Researcher: This site mixes acidic side chains with hydrophobic patches across strands and loops, so an antibody has to cover nonpolar surface while accommodating charges and backbone groups that are content in water. The target is an LSM domain-containing protein from Microbacterium, possibly just one domain of it.

Its sequence is: MGAFRKVLLLRTVIVNLTDGSSISGVLYRDPGNLIVLKNATYFEPGAEPAPLDGDTVIDRAQVLFVQAP

The starting antibody Fv is: VH: QVQLVQSGAEVKKPGSSVKVSCKASGGLRSAGNLSWVRQAPGQGLEWMGWIIPAYDVTNYAQKFQGRVIITADESSNTAYMELNSLKSEDTAVYYCAKLLRVVEIRSKTSKRRDSDIWGQGTMVTVSS VL: DIVLTQTPLSLPVSLGDQASISCRSSQSVVTLFGIQYLHWYLQKPGQSPKLLIYKVSNRFSGVPDRFSGSGSGTDFTLKISRVEAEDLGVYFCSQNDDLNIYTFGAGTKLELK

Folding the sequences together gives this model.
Amino acid sequence: MGAFRKVLLLRTVIVNLTDGSSISGVLYRDPGNLIVLKNATYFEPGAEPAPLDGDTVIDRAQVLFVQAP
Amino acid sequence: QVQLVQSGAEVKKPGSSVKVSCKASGGLRSAGNLSWVRQAPGQGLEWMGWIIPAYDVTNYAQKFQGRVIITADESSNTAYMELNSLKSEDTAVYYCAKLLRVVEIRSKTSKRRDSDIWGQGTMVTVSS
Amino acid sequence: DIVLTQTPLSLPVSLGDQASISCRSSQSVVTLFGIQYLHWYLQKPGQSPKLLIYKVSNRFSGVPDRFSGSGSGTDFTLKISRVEAEDLGVYFCSQNDDLNIYTFGAGTKLELK
Repeated sequence: MGAFRKVLLLRTVIVNLTDGSSISGVLYRDPGNLIVLKNATYFEPGAEPAPLDGDTVIDRAQVLFVQAP
Repeated sequence: QVQLVQSGAEVKKPGSSVKVSCKASGGLRSAGNLSWVRQAPGQGLEWMGWIIPAYDVTNYAQKFQGRVIITADESSNTAYMELNSLKSEDTAVYYCAKLLRVVEIRSKTSKRRDSDIWGQGTMVTVSS
Repeated sequence: DIVLTQTPLSLPVSLGDQASISCRSSQSVVTLFGIQYLHWYLQKPGQSPKLLIYKVSNRFSGVPDRFSGSGSGTDFTLKISRVEAEDLGVYFCSQNDDLNIYTFGAGTKLELK
């Protein structure tokens, strides 16, 4: 997850998590060990996508990898 | 909605390998993160590793690193656990399971589904 | 690795008794946002384990309210207010980390006196 802040800030990203779920949204900030997304949608395998209101805060330790479509 | 169905019991000799299958009805990708857990007769549960089939990413317990290979075949909706260099202490029931997820997100509207789905178990007996 | 120590290993009861099972972790299980991924399973003879309580105190779907969980940090308790025949079996505590690496306690056998 190195220096992705420089490359991906303010872009729409897909954050892929250790439980196999993912969250798409705009990478707004990544303070310390956190990732903050705006306009996020949560995807869990076998479920319908769920919009998330407000800021979405994710612990970086739970992230497998990040994509920028 | 996901059901996990495992292959039948096996009897193996020490030094050989076993490959247990776990078919995910409703789709392997829908399982998300799929774990393998074993239980020796009369003993507790021991987590072996997981796979995320959508990404073909695995994570193994340190005890099994180098002996276990967990794979997934999306065309058949089946995951596999292969354990090599079998010893008598590997005699156990082997489960595939979709365990409770650990990932936590903070949002005003997030409501996450929790799951606890286990296969029926596969007895593997290692004897000379 | 986090080690979970359960006590007692065997708990003989009469139907209608209250039962209490302890799980102690070798280090704190508190994670980000104060979440504790400490769970309880019941395994009946010849069956797969089934989740009862997740994240310390939340009952899983379909679990009767006679089951309750409590605790914090390193010390956790499962209580059954009135033991029924269907509650007999082996109880395991478990924990997982952010990478979904799991460990389990050795189990507590709830059995009739």

How do the two meet?

Modeller: The structures and the effects on binding all come from computation, and none is measured. H: marks the heavy chain, L: the light chain, and unprefixed residues belong to the target. Numbering is sequential along each chain.

CDR-H3 runs along the site, with H:Arg106 pairing backbone to backbone with Val57. CDR-H1 and CDR-L3 meet the loop around Thr18, CDR-H2 reaches Leu64 and Phe65, and CDR-L1 lies against Leu34, Val57 and Asp59. Each candidate is compared with the reference, the best design so far.

Researcher: What does H:asparagine 33 to tyrosine do in CDR-H1?

Modeller: It ranks worse, so the starting design remains the reference. The asparagine hydrogen-bonds to the Thr18 backbone and rests against Asp19. The tyrosine candidate has no reliable predicted arrangement, so I can only infer that a bulky ring is a poor substitute for that short polar link.

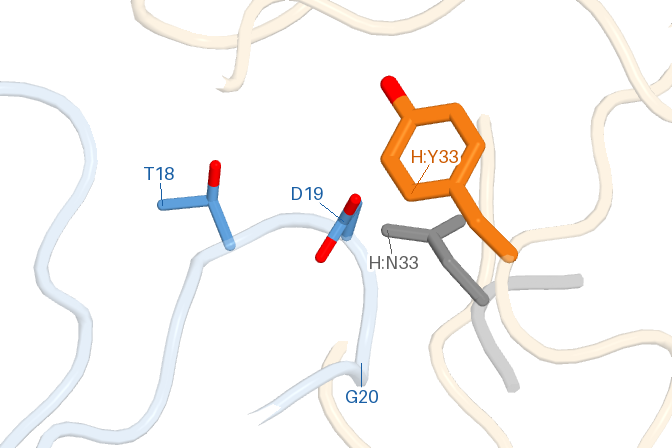
H:asparagine 33 to tyrosine near Thr18, Asp19 and Gly20, with the old side chain gray, the new one orange and target residues blue. These views use one predicted model apiece and draw its polar contacts as dashes; the text goes by what most predictions agree on, which may be fewer bonds.

Researcher: And H:valine 103 to leucine, in CDR-H3?

Modeller: Predicted binding is greatly improved, and this becomes the reference. Valine touches Leu17, Asp19 and Gln62, whereas the longer leucine lies against Tyr42, whose ring suits a nonpolar partner. Its neighbours gain backbone hydrogen bonds, H:Val102 to Gln62 and H:Glu104 to the Asp59 backbone.

There are costs: H:Glu104 now sits near the like charge of Asp59, H:Ile105 leaves Tyr42, L:Asp98 leaves Gln62, and L:Asn100 loses its bond to the Thr18 backbone. A better seated loop probably outweighs them.

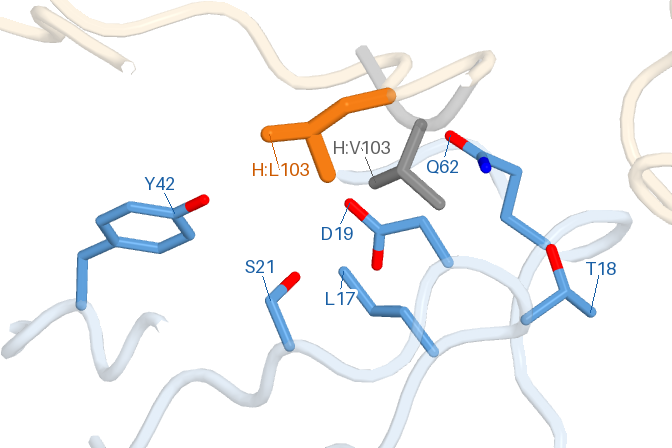
H:valine 103 to leucine, with Leu17, Asp19, Tyr42 and Gln62 among the target residues shown.

Researcher: What about its neighbour, H:glutamate 104 to aspartate?

Modeller: That comes out far behind in the prediction and is dropped. Glutamate lies against Asp59 despite their shared charge, and its backbone bonds to both Asp59 and Gln62. The aspartate candidate cannot be placed with confidence. Holding the same charge one carbon closer to the backbone may disturb those bonds.

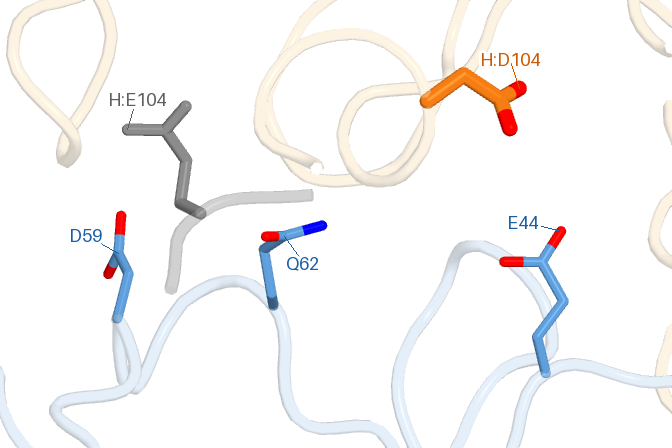
H:glutamate 104 to aspartate, laid onto the earlier design's pose, with Glu44, Asp59 and Gln62.

Researcher: How does H:arginine 29 to tyrosine fare?

Modeller: Predicted binding is essentially unchanged, and arginine stays. Either side chain only grazes Pro45 from CDR-H1, which may be why exchanging a positive charge for a ring matters so little.

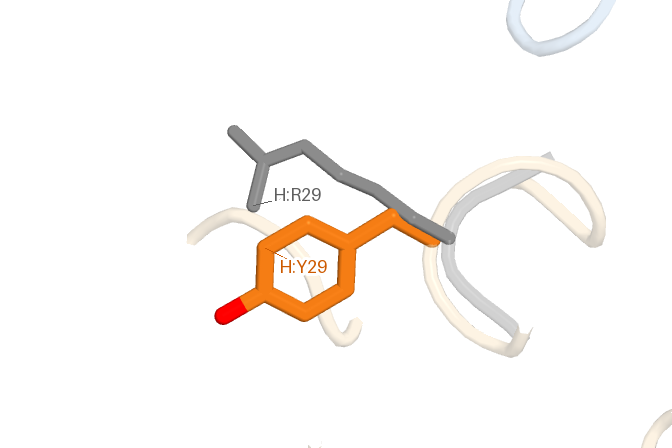
H:arginine 29 to tyrosine, with no target residue close enough to be drawn.

Researcher: In CDR-L1, what follows from L:phenylalanine 33 to valine?

Modeller: It scores far below the reference and is set aside. The ring covers Leu34, Val57 and Asp59, while the valine candidate yields no dependable structure. A small branched side chain probably cannot span this largely hydrophobic patch.

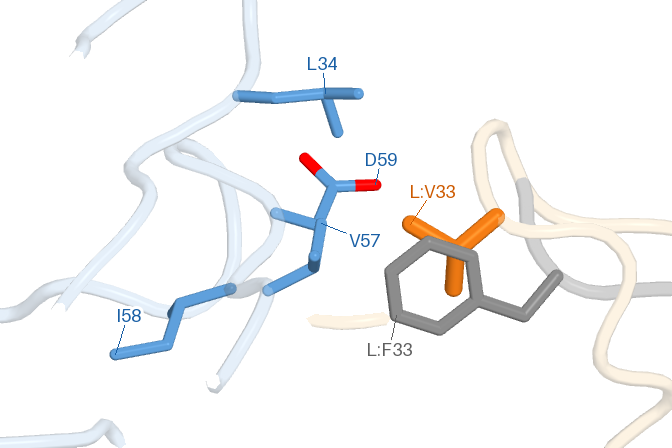
L:phenylalanine 33 to valine beside Leu34, Val57, Ile58 and Asp59.

Researcher: What happens with H:tyrosine 55 to histidine, in CDR-H2?

Modeller: It ranks better and joins H:Leu103 in the reference. Histidine keeps the hydrogen bond to Asn16 and the contact with Phe65, but no longer presses against Asn16. Elsewhere, H:Ser107 loses its bond to the Asp53 backbone. A smaller polar ring may fit more comfortably, though no new contact accounts for the gain.

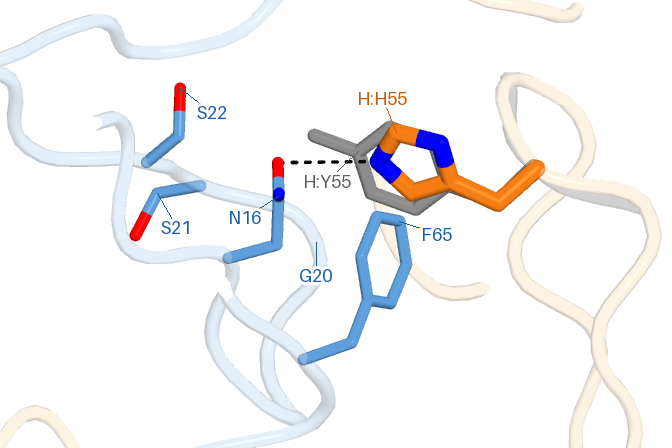
H:tyrosine 55 to histidine, with Asn16, Gly20, Ser21, Ser22 and Phe65.

Researcher: And L:phenylalanine 33 to leucine?

Modeller: Predicted binding is reduced, so phenylalanine stays. In this reference the ring sits against Leu34 and Val57, which leucine only brushes, and H:Val57 also loses its contact with Leu64. Together with the valine result, this suggests that hydrophobicity alone is insufficient without the ring's reach and flat face.

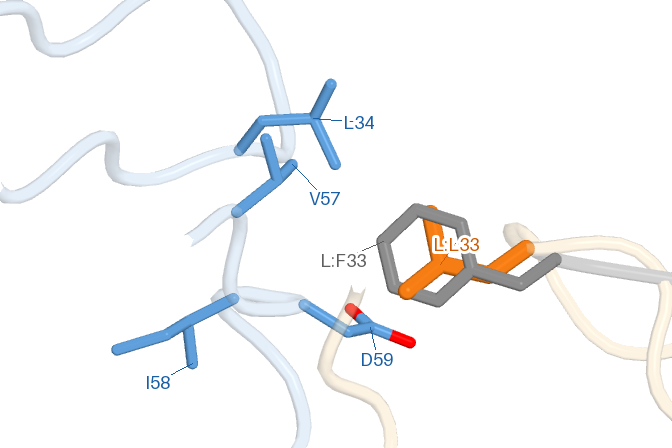
L:phenylalanine 33 to leucine beside Leu34, Val57, Ile58 and Asp59.

Researcher: Back in CDR-H3, how does H:isoleucine 105 to leucine compare?

Modeller: The two rank about level, and the reference stands. Isoleucine touches Ile23 and Ile58, while leucine keeps only Ile23. That shared hydrophobic contact seems sufficient with either branching pattern.

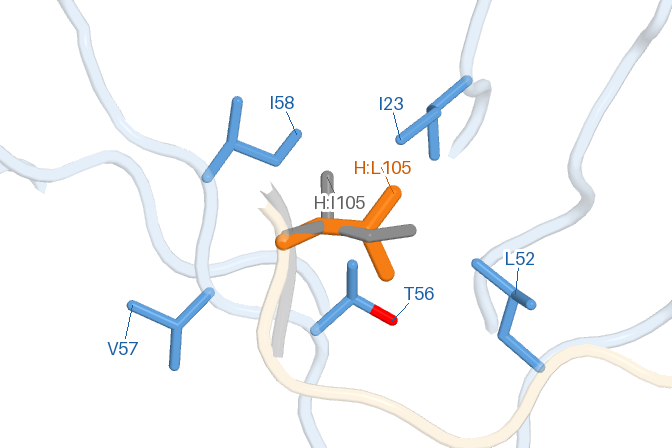
H:isoleucine 105 to leucine, with Ile23, Leu52, Thr56, Val57 and Ile58.

Researcher: What about H:arginine 101 to asparagine, in the same loop?

Modeller: This candidate ranks far worse and is not kept. Arginine lies against Asp19 and forms salt bridges with both Asp19 and Glu44. A short neutral amide cannot make those bridges, which may matter in this reference, but the predicted complex is too uncertain to show what asparagine does.

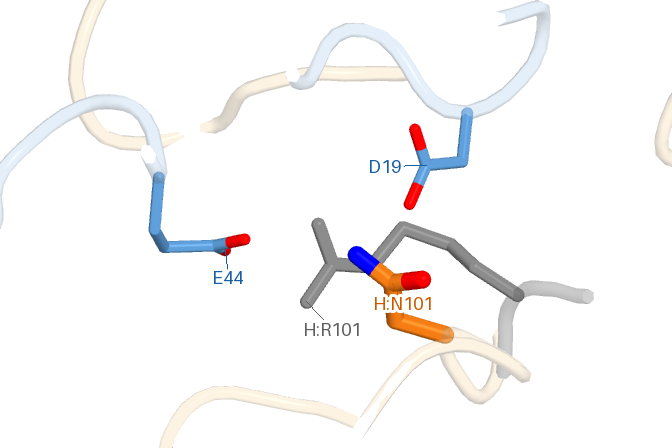
H:arginine 101 to asparagine, laid onto the earlier design's pose, with Asp19 and Glu44.

Researcher: What does L:aspartate 98 to proline do in CDR-L3?

Modeller: It comes out ahead in the prediction and is carried forward in the reference. Both residues touch Ala61 and bond through their backbone to Thr18, but aspartate also puts a negative charge near Asp59. Removing that repulsion is the likely benefit, and proline may stiffen the loop too.

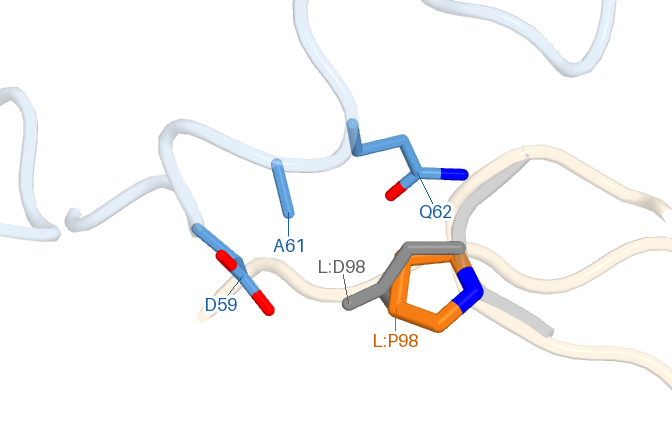
L:aspartate 98 to proline near Asp59, Ala61 and Gln62.

Researcher: How does H:arginine 101 to valine fare against that reference?

Modeller: It scores about the same and is not adopted. Here arginine touches Asp19 and bonds to its backbone, with a salt bridge only to Glu44. Valine retains just the Asp19 contact, while H:Ser107 gains one with Thr56. The positive charge appears dispensable in this background.

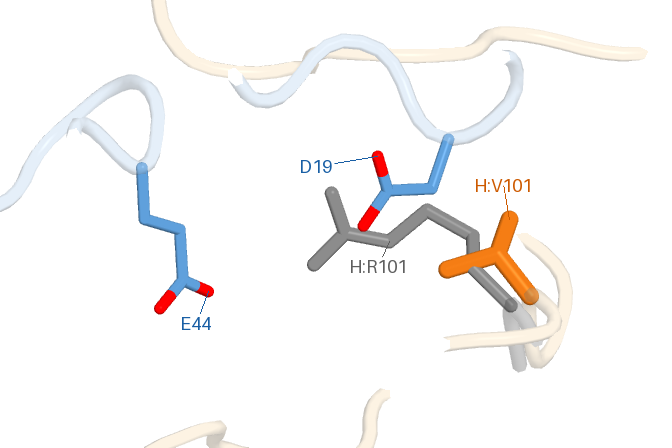
H:arginine 101 to valine beside Asp19 and Glu44.

Researcher: And H:serine 107 to valine, further along CDR-H3?

Modeller: Predicted binding is unchanged, so serine remains. In this reference it touches Leu52 and bonds to the Asp53 backbone. Valine lies against Leu52 and Thr56 but has no hydroxyl, and H:Thr109 also loses its bond to Asp53. Added nonpolar contact may offset the lost bonds.

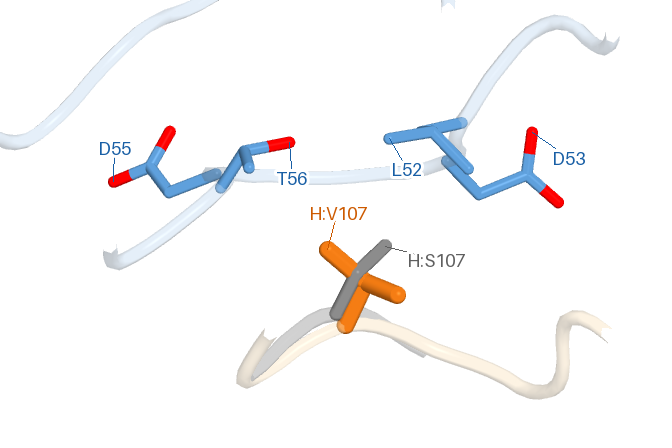
H:serine 107 to valine, with Leu52, Asp53, Asp55 and Thr56.

Researcher: What comes of H:threonine 109 to tyrosine?

Modeller: It ranks alongside the reference, which stays. This CDR-H3 threonine touches Asp53 and bonds to its backbone, whereas tyrosine rests on Tyr42 and Leu52. That looks like an even trade of a polar link for hydrophobic surface.

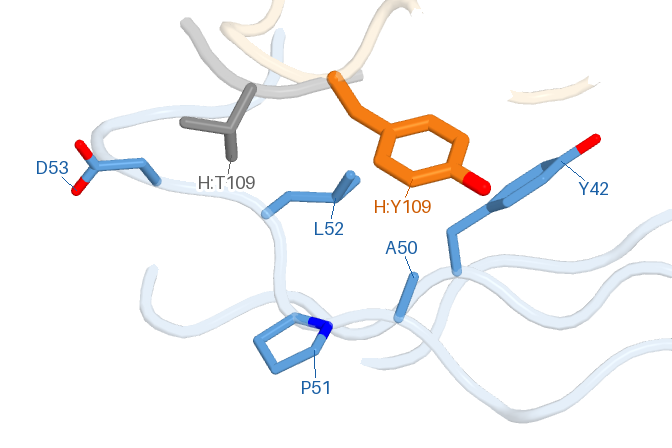
H:threonine 109 to tyrosine, with Tyr42, Ala50, Pro51, Leu52 and Asp53.

Researcher: What does H:arginine 101 to asparagine give in the present reference?

Modeller: This time it scores about level, and arginine is retained. Asparagine touches Asp19 without arginine's bond to that backbone or its Glu44 salt bridge, while L:Asn100 regains a bond to the Thr18 backbone.

Only L:Pro98 distinguishes this from the earlier asparagine candidate. Perhaps removing an acid from the antibody makes a positive charge less necessary against this acidic site, although the contacts do not establish that.

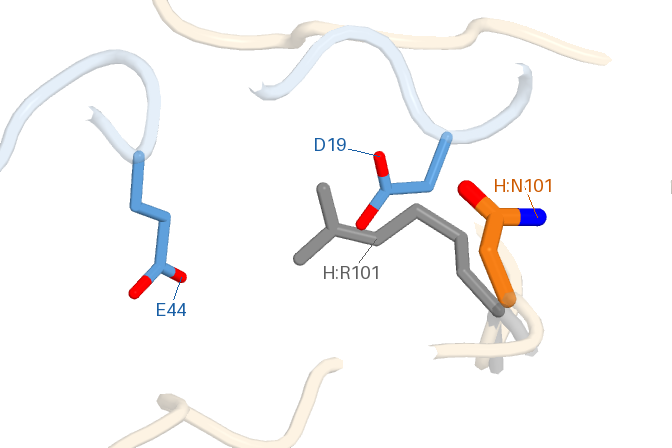
H:arginine 101 to asparagine beside Asp19 and Glu44.

Researcher: And H:threonine 109 to methionine?

Modeller: The prediction shows no real difference, so threonine stays. Like tyrosine, methionine gives up Asp53 for Tyr42 and Leu52, and here H:Ser107 also picks up Thr56. A flexible nonpolar chain apparently makes much the same trade as a ring.

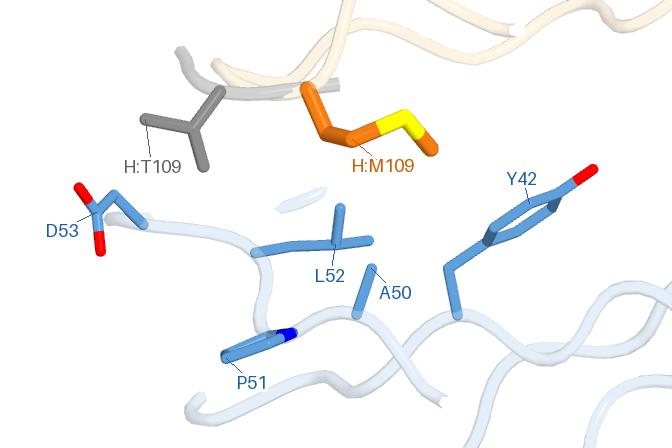
H:threonine 109 to methionine, with Tyr42, Ala50, Pro51, Leu52 and Asp53.

Researcher: In CDR-H2, what about H:valine 57 to phenylalanine?

Modeller: It comes out neither ahead nor behind, and valine is kept. Valine touches Leu64, while phenylalanine reaches both Leu64 and Phe65. The chemistry is compatible, and the contacts do not explain why the extra coverage brings no gain.

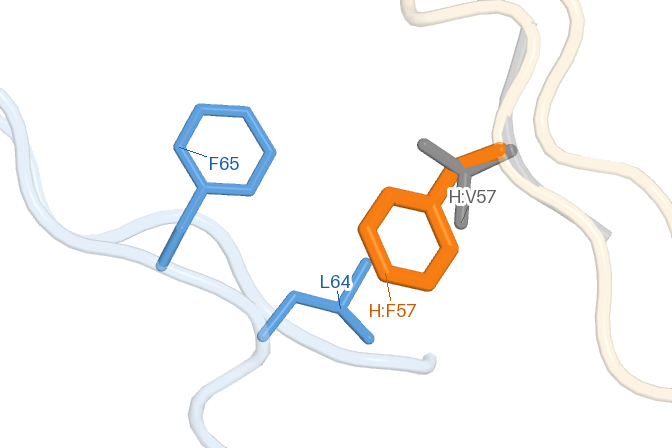
H:valine 57 to phenylalanine beside Leu64 and Phe65.

Researcher: How does H:serine 30 to isoleucine do in CDR-H1?

Modeller: It ranks about the same, leaving the reference as it is. Serine skims Pro45 and Gly46, and isoleucine settles against Gly46. Glycine has no side chain, so there is probably little surface to bury.

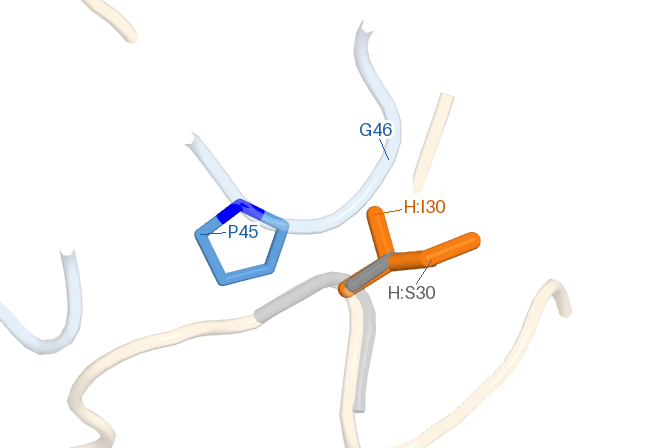
H:serine 30 to isoleucine near Pro45 and Gly46.

Researcher: Which design is best overall?

Modeller: The one combining H:valine 103 to leucine, H:tyrosine 55 to histidine and L:aspartate 98 to proline. It ranks far better than the start, and its interface is predicted with confidence, though whether it really binds is unknown.

Its sequence is: VH: QVQLVQSGAEVKKPGSSVKVSCKASGGLRSAGNLSWVRQAPGQGLEWMGWIIPAHDVTNYAQKFQGRVIITADESSNTAYMELNSLKSEDTAVYYCAKLLRVLEIRSKTSKRRDSDIWGQGTMVTVSS VL: DIVLTQTPLSLPVSLGDQASISCRSSQSVVTLFGIQYLHWYLQKPGQSPKLLIYKVSNRFSGVPDRFSGSGSGTDFTLKISRVEAEDLGVYFCSQNDPLNIYTFGAGTKLELK

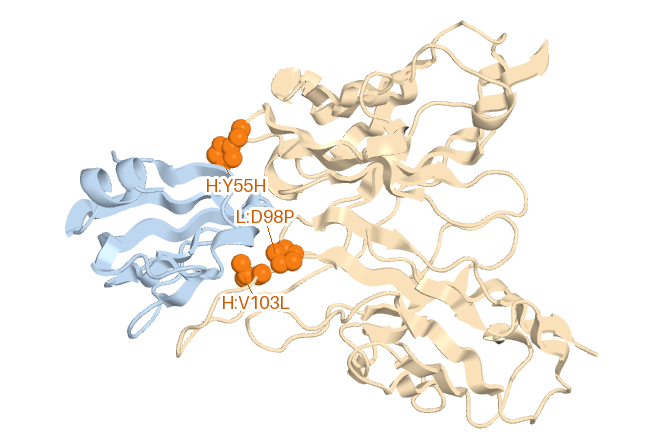
The whole final complex, with the target pale blue, the binder pale orange and side chains that differ from the start as orange spheres.

Researcher: What does this target want from a binder?

Modeller: The predictions favor a CDR-H3 whose backbone bonds to Val57, Asp59 and Gln62, with leucine at H:103 against Tyr42 and glutamate rather than aspartate at H:104. Around it, they favor an aromatic ring at L:33 over Leu34 and Val57, a compact polar ring at H:55 beside Asn16 and Phe65, a small hydrogen-bonding residue at H:33, and uncharged proline at L:98 near Asp59.

They argue against tyrosine at H:33, smaller aliphatic residues at L:33 and aspartate at L:98. While that aspartate is present, they also disfavor trading H:Arg101 for asparagine, so a position's tolerance depends on its background. The mutations at H:29, H:30, H:57, H:105, H:107 and H:109 make little difference, even where they add hydrophobic contact, and the predictions put more weight on fitting the central positions than on covering extra surface.